# Side-chain swaps in an antibody Fv against an Adlercreutzia response regulator

The target is a response regulator transcription factor from Adlercreutzia, possibly a single domain of the protein. Its site consists mainly of a helical surface and an adjoining loop. All structures and binding outcomes here are computed, and none is measured.

Target sequence: MAAVAVIAIVTLLVLNKREIDERWGLAFLGKRATEEDERSRLAHRCAEVATRGRLTPREGEVLELLAEGKSLSGVASELIIAEGTAKAHTRHIYEKLGINTRQELLDLLMAES

Starting Fv: VH: EVQLLESGGDLIQPGGSLRLSCAASGVTISSYEMSWVRQAPGKGLEWVSIIDEDGSIDYADSVKGRFTISRDNSKNTLYLQMHSLRAEDTAVYYCARILINRGMDVWGKGTTVTVSS VL: DIVMTQSPSFLSASVGDRVTITCRASQGVGKLFAWYQQKPGKAPKLLIQAATTLASGVPSRFSGSGSGTEFTLTISSLQPEDFATYYCQQHLADPFTFGQGTKVEIK

Backbone model:
Amino acid sequence: MAAVAVIAIVTLLVLNKREIDERWGLAFLGKRATEEDERSRLAHRCAEVATRGRLTPREGEVLELLAEGKSLSGVASELIIAEGTAKAHTRHIYEKLGINTRQELLDLLMAES
Amino acid sequence: EVQLLESGGDLIQPGGSLRLSCAASGVTISSYEMSWVRQAPGKGLEWVSIIDEDGSIDYADSVKGRFTISRDNSKNTLYLQMHSLRAEDTAVYYCARILINRGMDVWGKGTTVTVSS
Amino acid sequence: DIVMTQSPSFLSASVGDRVTITCRASQGVGKLFAWYQQKPGKAPKLLIQAATTLASGVPSRFSGSGSGTEFTLTISSLQPEDFATYYCQQHLADPFTFGQGTKVEIK
């Protein structure tokens, strides 16, 4: 819940940032870099978790979208798959990672390696 | 201790409506997948419906369009609203908590719905 | 839908016997599979979780094995209190589906 809200807010800020950057380029340079660093760090952490969990490539893609705060319908839309397929992938991810809840997934992704 | 208690089962005529409740204690139901499962007299278990942490909902084909699962987080209560009841809906209805890696680890005692002329 | 097929549907055995119940899934379900025990007039109780792990409070004479499509529940030395109906279940895909049940009676 909280992670989904945070990611949604960051996404909206990124969308508006492009118009502002053209007027105040240097002033927003550090903010853009910080958001790109956070996204890169999250992707790297998902790759570590996917490797440790022996996730398939498709499960790894689902994991990244879940980590970004996408709903199951959002995952399905992004990957152009049925919602039932996205649900099954999510349950397999949870199985392979030994977790039972979304909060446990977030805790796992936020733990340092 | 997690406990689930169903209520609202009754004798009703075909075509009628009924709402089942499942009051939960020792657990915040919005943190888990929750499900209704039914069992007709002398028959096996049949999954009916599920609501997940994010509020995503699914139904068995046999009840889709007639039954609605919902929850009231302020009352920590799961509901099953049933419409257009048929004789084949006669069953004991259980609510259950789901742990994704374990299955249905907590069940209520069940509430009986009888649909008869 | 993933069809779960249990065998046998009915079983009669003596106290002390080793009892085996099998369950086949029509598609692979990994270890998103459980066994439930149900005694007459009672709600089902989780018996085996994740195909192989005993649920809390379950006696060690129960064991589960398998993954994917074939699963087995074993009672190593049947006791009088094990009279019940046993159900397998997959919980990978909606709709979750149960086997038709195996009724175990003690001679």

Numbering is sequential along each chain. At the start, the heavy-chain CDR-H3 meets the target loop around N100, while the light chain covers target K87, A88, R91, H92 and E95. Each round tests a swap against the parent sequence, the best design up to that point.

## CDR-H3 and the target loop

In round 1, predicted binding after heavy-chain N101->D is worse than that of the parent sequence. Asparagine hydrogen-bonds to the backbone of target Y94 and I99, and through its own backbone to target N100. Aspartate only packs against I99 and N100, plausibly because its carboxylate cannot donate hydrogen bonds to backbone carbonyls.

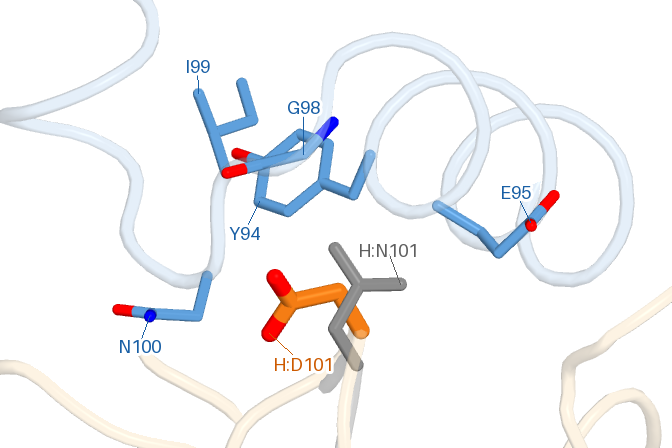
Heavy-chain N101->D near target Y94, I99 and N100, with the old side chain gray, the new one orange and target residues blue. Only one of the repeated predictions is pictured each time, with dashes for its possible hydrogen bonds; the text counts only contacts that most of the models share.

As a result of heavy-chain R102->G in round 2, predicted affinity increases. Arginine only grazes target N100, whereas the glycine backbone hydrogen-bonds to it, although heavy-chain N101 loses its bonds to target Y94 and I99. Shedding a long, charged side chain may help the loop settle. This swap joins the parent sequence.

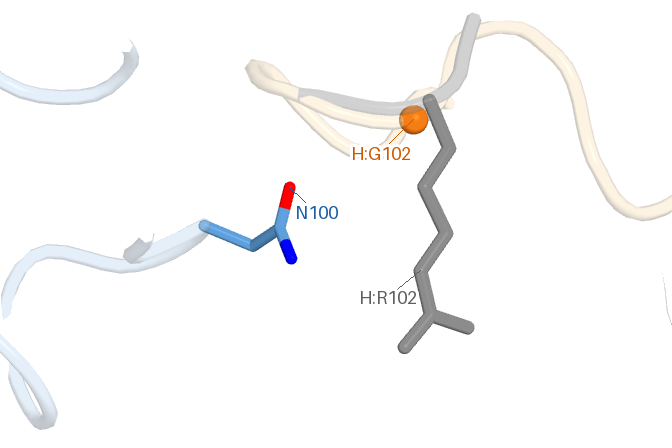
Heavy-chain R102->G beside target N100.

Round 3 tests heavy-chain L99->N, and the prediction is much worse binding. Leucine packs against target N100, while the asparagine variant cannot be placed reliably on the target. A nonpolar side chain may be needed here despite the polar partner.

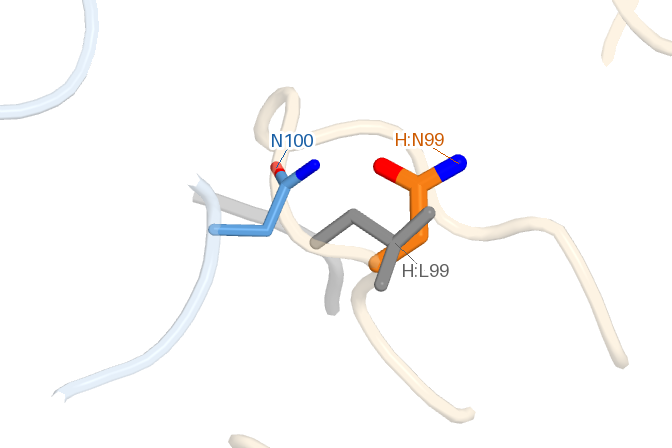
Heavy-chain L99->N laid onto the parent's pose beside target N100.

According to the model, heavy-chain G102->S in round 4 likely has no effect on binding, and glycine stays. Serine gives up the backbone hydrogen bond and only brushes target N100. This suggests that the gain from replacing arginine owes more to losing bulk or charge than to that bond.

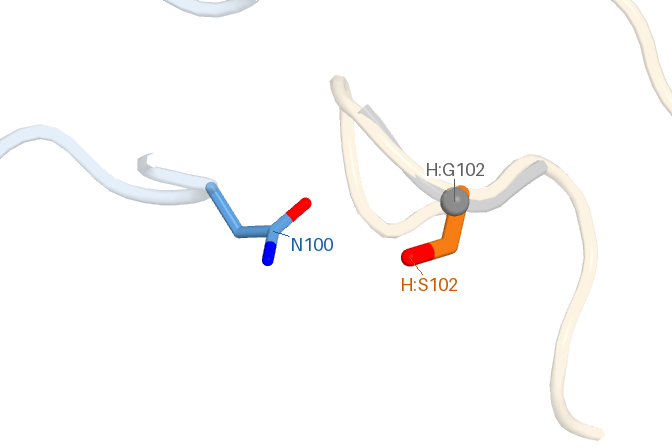
Heavy-chain G102->S beside target N100.

## The helical face and its flanks

With light-chain L32->W in round 5, predicted binding drops sharply. Leucine in this CDR-L1 position rests against target R91 and E95, but the tryptophan variant has no dependable pose. The indole is probably too large for the space against the helix.

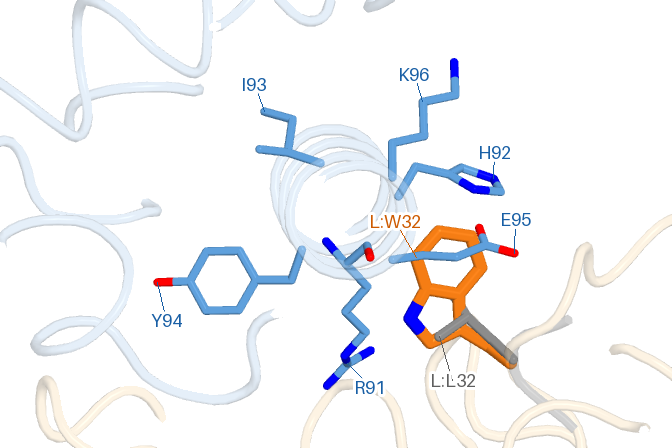
Light-chain L32->W laid onto the parent's pose near target R91, H92 and E95.

In round 6, modelled binding after light-chain L92->W is far worse than that of the parent sequence. This CDR-L3 leucine packs against target A88 and H92, and its backbone hydrogen-bonds to R91. With tryptophan the binding geometry is uncertain, again suggesting too little room.

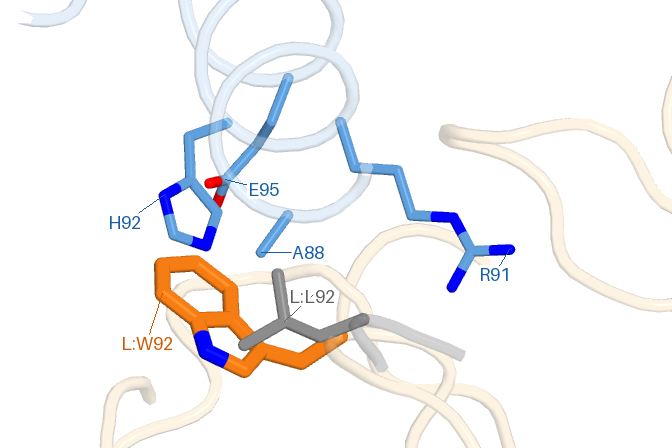
Light-chain L92->W near target A88, R91 and H92.

As a result of light-chain K31->Y in round 7, computed affinity decreases. Tyrosine keeps lysine's backbone hydrogen bond to target E95 and adds packing there, so the contacts do not explain the decline. Losing a positive charge near the glutamate may be responsible.

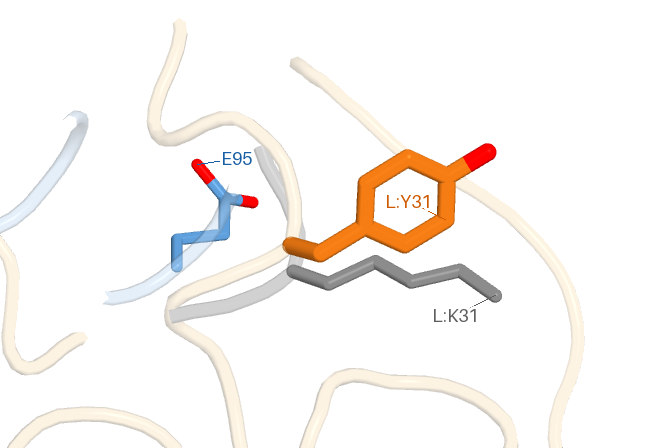
Light-chain K31->Y beside target E95.

For heavy-chain D52->M in round 8, the prediction is weaker binding. Aspartate in this CDR-H2 position scarcely reaches target L72, while methionine packs against both L72 and K87. However, heavy-chain I100 loses its backbone hydrogen bond to target N100, which may outweigh the added packing.

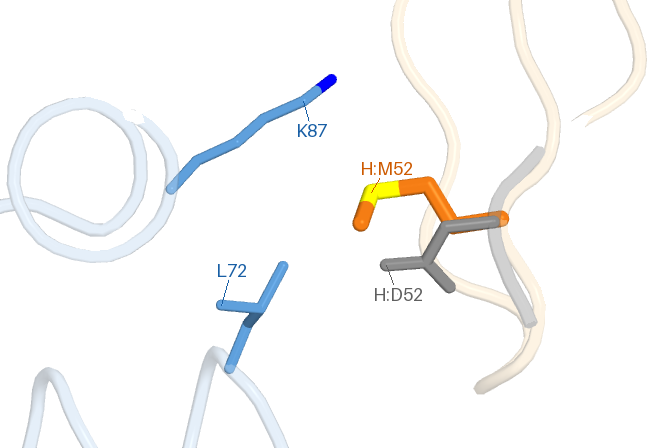
Heavy-chain D52->M near target L72 and K87.

The model indicates that light-chain K31->R in round 9 likely leaves binding unchanged, so lysine is retained. Arginine preserves both the backbone hydrogen bond to target E95 and the positive charge. Together with the tyrosine result, this suggests that charge is useful here.

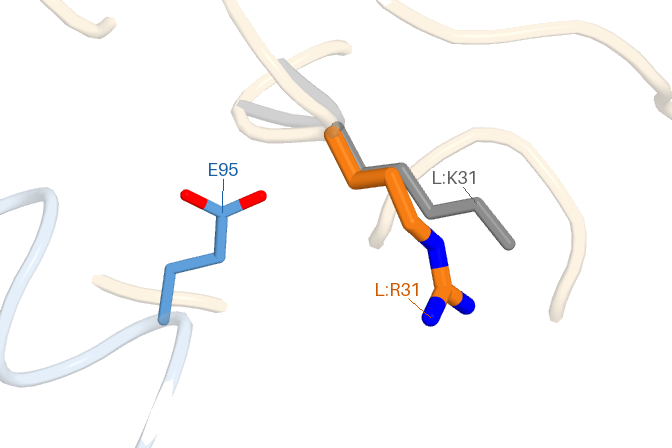
Light-chain K31->R beside target E95.

## Heavy-chain contacts across the site

With heavy-chain N101->F in round 10, expected binding falls steeply. The parent's asparagine hydrogen-bonds to target N100 through its backbone, while the phenylalanine variant finds no convincing placement. A large nonpolar ring probably fits poorly against the polar backbone of the target loop.

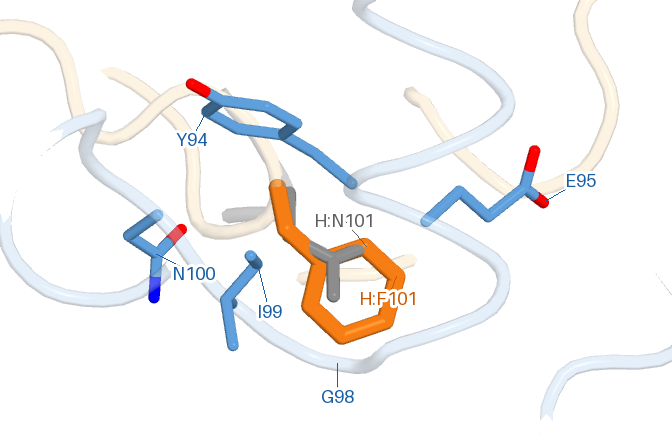
Heavy-chain N101->F near target Y94, I99 and N100.

In round 11, predicted binding after heavy-chain L99->H is far below that of the parent sequence. Histidine packs against target N100 as leucine does, and light-chain K31 gains packing on target E95, but heavy-chain E53 loses its bond to the backbone of target R102. As with asparagine, a more polar residue may unsettle the loop.

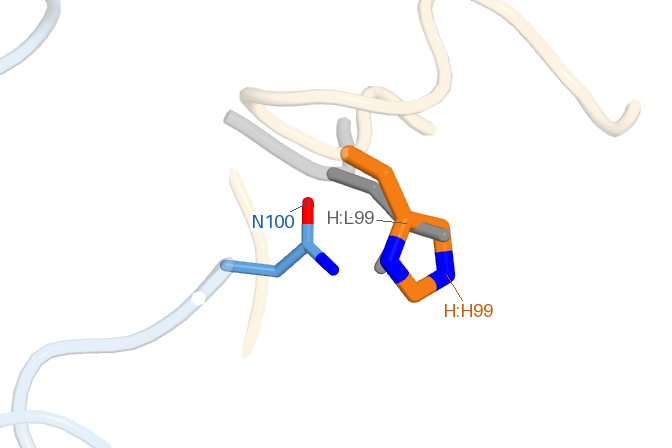
Heavy-chain L99->H beside target N100.

Following heavy-chain D52->Q in round 12, predicted affinity holds, and aspartate stays. In place of a faint contact with target L72, glutamine packs against and hydrogen-bonds to target K87. Heavy-chain I100 also gains a backbone-to-backbone bond with target N100. These additions bring no clear benefit, though a polar residue seems better tolerated here than methionine.

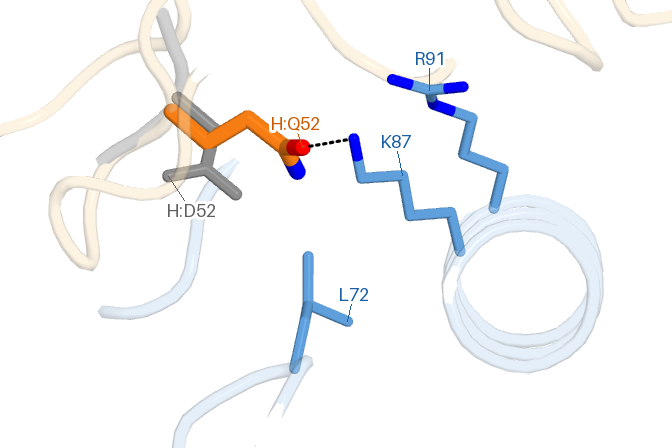
Heavy-chain D52->Q near target L72, K87 and R91.

Round 13 tests heavy-chain N101->L, and the prediction is much worse binding. Where asparagine makes a backbone hydrogen bond to target N100, leucine yields no trustworthy pose. Since the residues are similar in size, the loss of polarity is a likely cause.

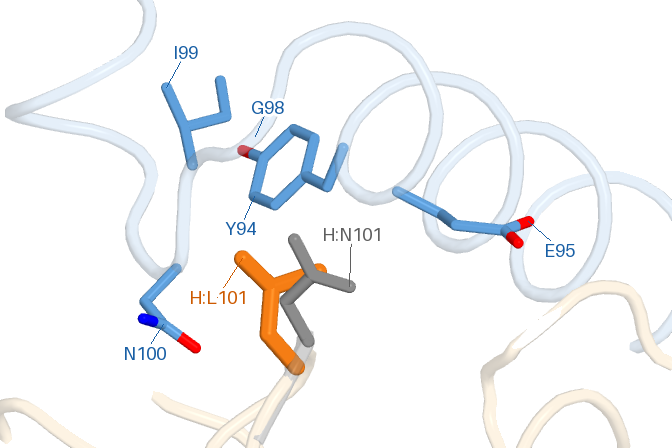
Heavy-chain N101->L near target Y94, I99 and N100.

## CDR-L1, CDR-H1 and CDR-H3 around the helix end

According to the model, light-chain G30->Y in round 14 likely enhances binding. Glycine hardly meets target E95, whereas tyrosine packs against target H92, which light-chain L92 now releases. Light-chain K31 gains packing on E95, and the bond between heavy-chain I100 and target N100 becomes backbone-to-backbone. This position appears to have room for a ring that can cover the histidine, and the swap is carried forward.

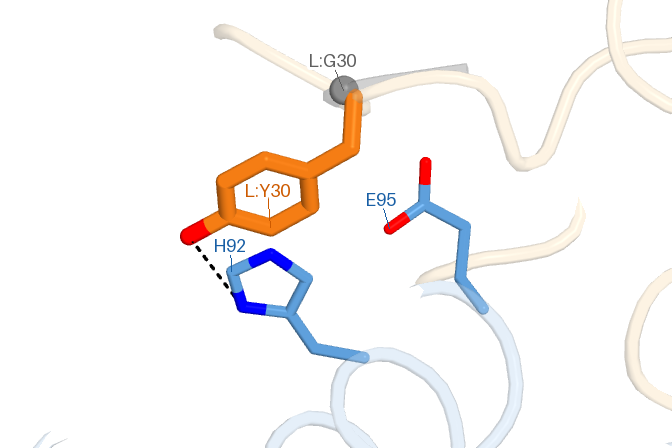
Light-chain G30->Y near target H92 and E95.

With heavy-chain S31->H in round 15, predicted binding stays about the same, and serine is kept. Both residues make only marginal contact with target T101, so this CDR-H1 position probably lies too far out to matter much.

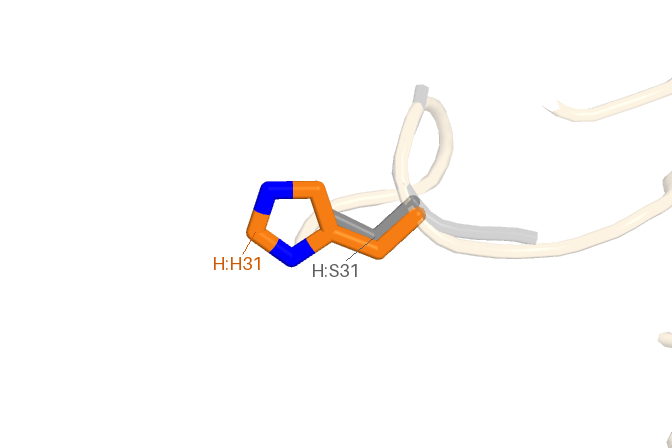
Heavy-chain S31->H, with no target residue close enough to be drawn.

In round 16, predicted binding after heavy-chain N101->S is better than that of the parent sequence. Serine keeps the backbone hydrogen bond to target N100, adds side-chain bonds to N100 and the backbone of I99, and packs against target E95. Light-chain L32 also gains contact with target H92. A small, neutral hydroxyl seems to suit this spot better than the charged or nonpolar alternatives, and the swap is kept.

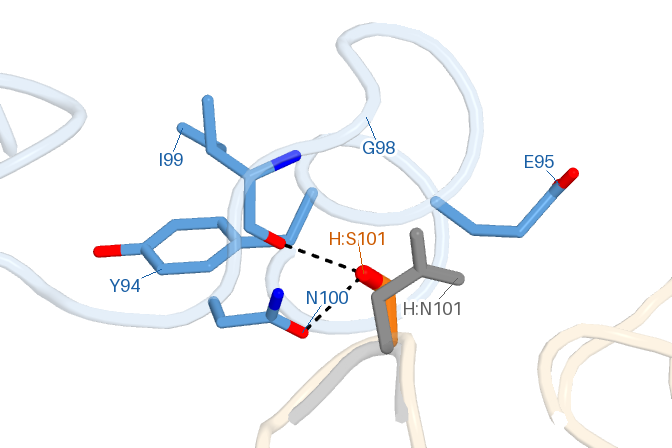
Heavy-chain N101->S near target E95, I99 and N100.

## What the target wants from a binder

The best design combines heavy-chain N101->S + R102->G with light-chain G30->Y. It is predicted to bind far better than the starting Fv, and its interface is modelled with confidence.

Final Fv: VH: EVQLLESGGDLIQPGGSLRLSCAASGVTISSYEMSWVRQAPGKGLEWVSIIDEDGSIDYADSVKGRFTISRDNSKNTLYLQMHSLRAEDTAVYYCARILISGGMDVWGKGTTVTVSS VL: DIVMTQSPSFLSASVGDRVTITCRASQGVYKLFAWYQQKPGKAPKLLIQAATTLASGVPSRFSGSGSGTEFTLTISSLQPEDFATYYCQQHLADPFTFGQGTKVEIK

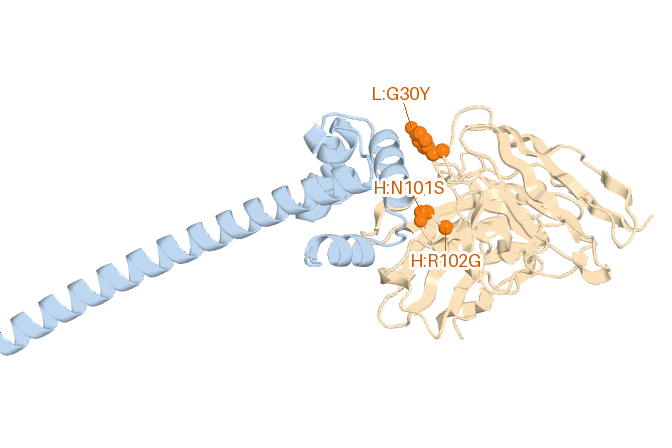
The whole final complex, with the target pale blue, the binder pale orange and the side chains that differ from the start as orange spheres.

At the target loop around N100, the predictions favor a compact CDR-H3: leucine at heavy-chain 99, a small neutral hydrogen-bonding residue at 101, and glycine or serine at 102. Along the helix, they favor tyrosine at light-chain 30 against target H92, a positive residue at 31 near target E95, and leucines at 32 and 92.

Other modelled contacts carry the interface but are untested by swaps. Heavy-chain I100 packs against target R91, Y94 and N100, while heavy-chain Y32 and E53 meet target T101 and R102, respectively. Light-chain D94 forms salt bridges with target K87 and R91, and light-chain F96 packs against R91.

The predictions argue against asparagine or histidine at heavy-chain 99, acidic or bulky nonpolar residues at 101, arginine at 102 and methionine at 52. On the light chain, they disfavor tyrosine at 31 and tryptophan at 32 or 92. Added contacts alone do not reliably improve predicted binding, and the size and polarity that each position accepts appear to be the better guide.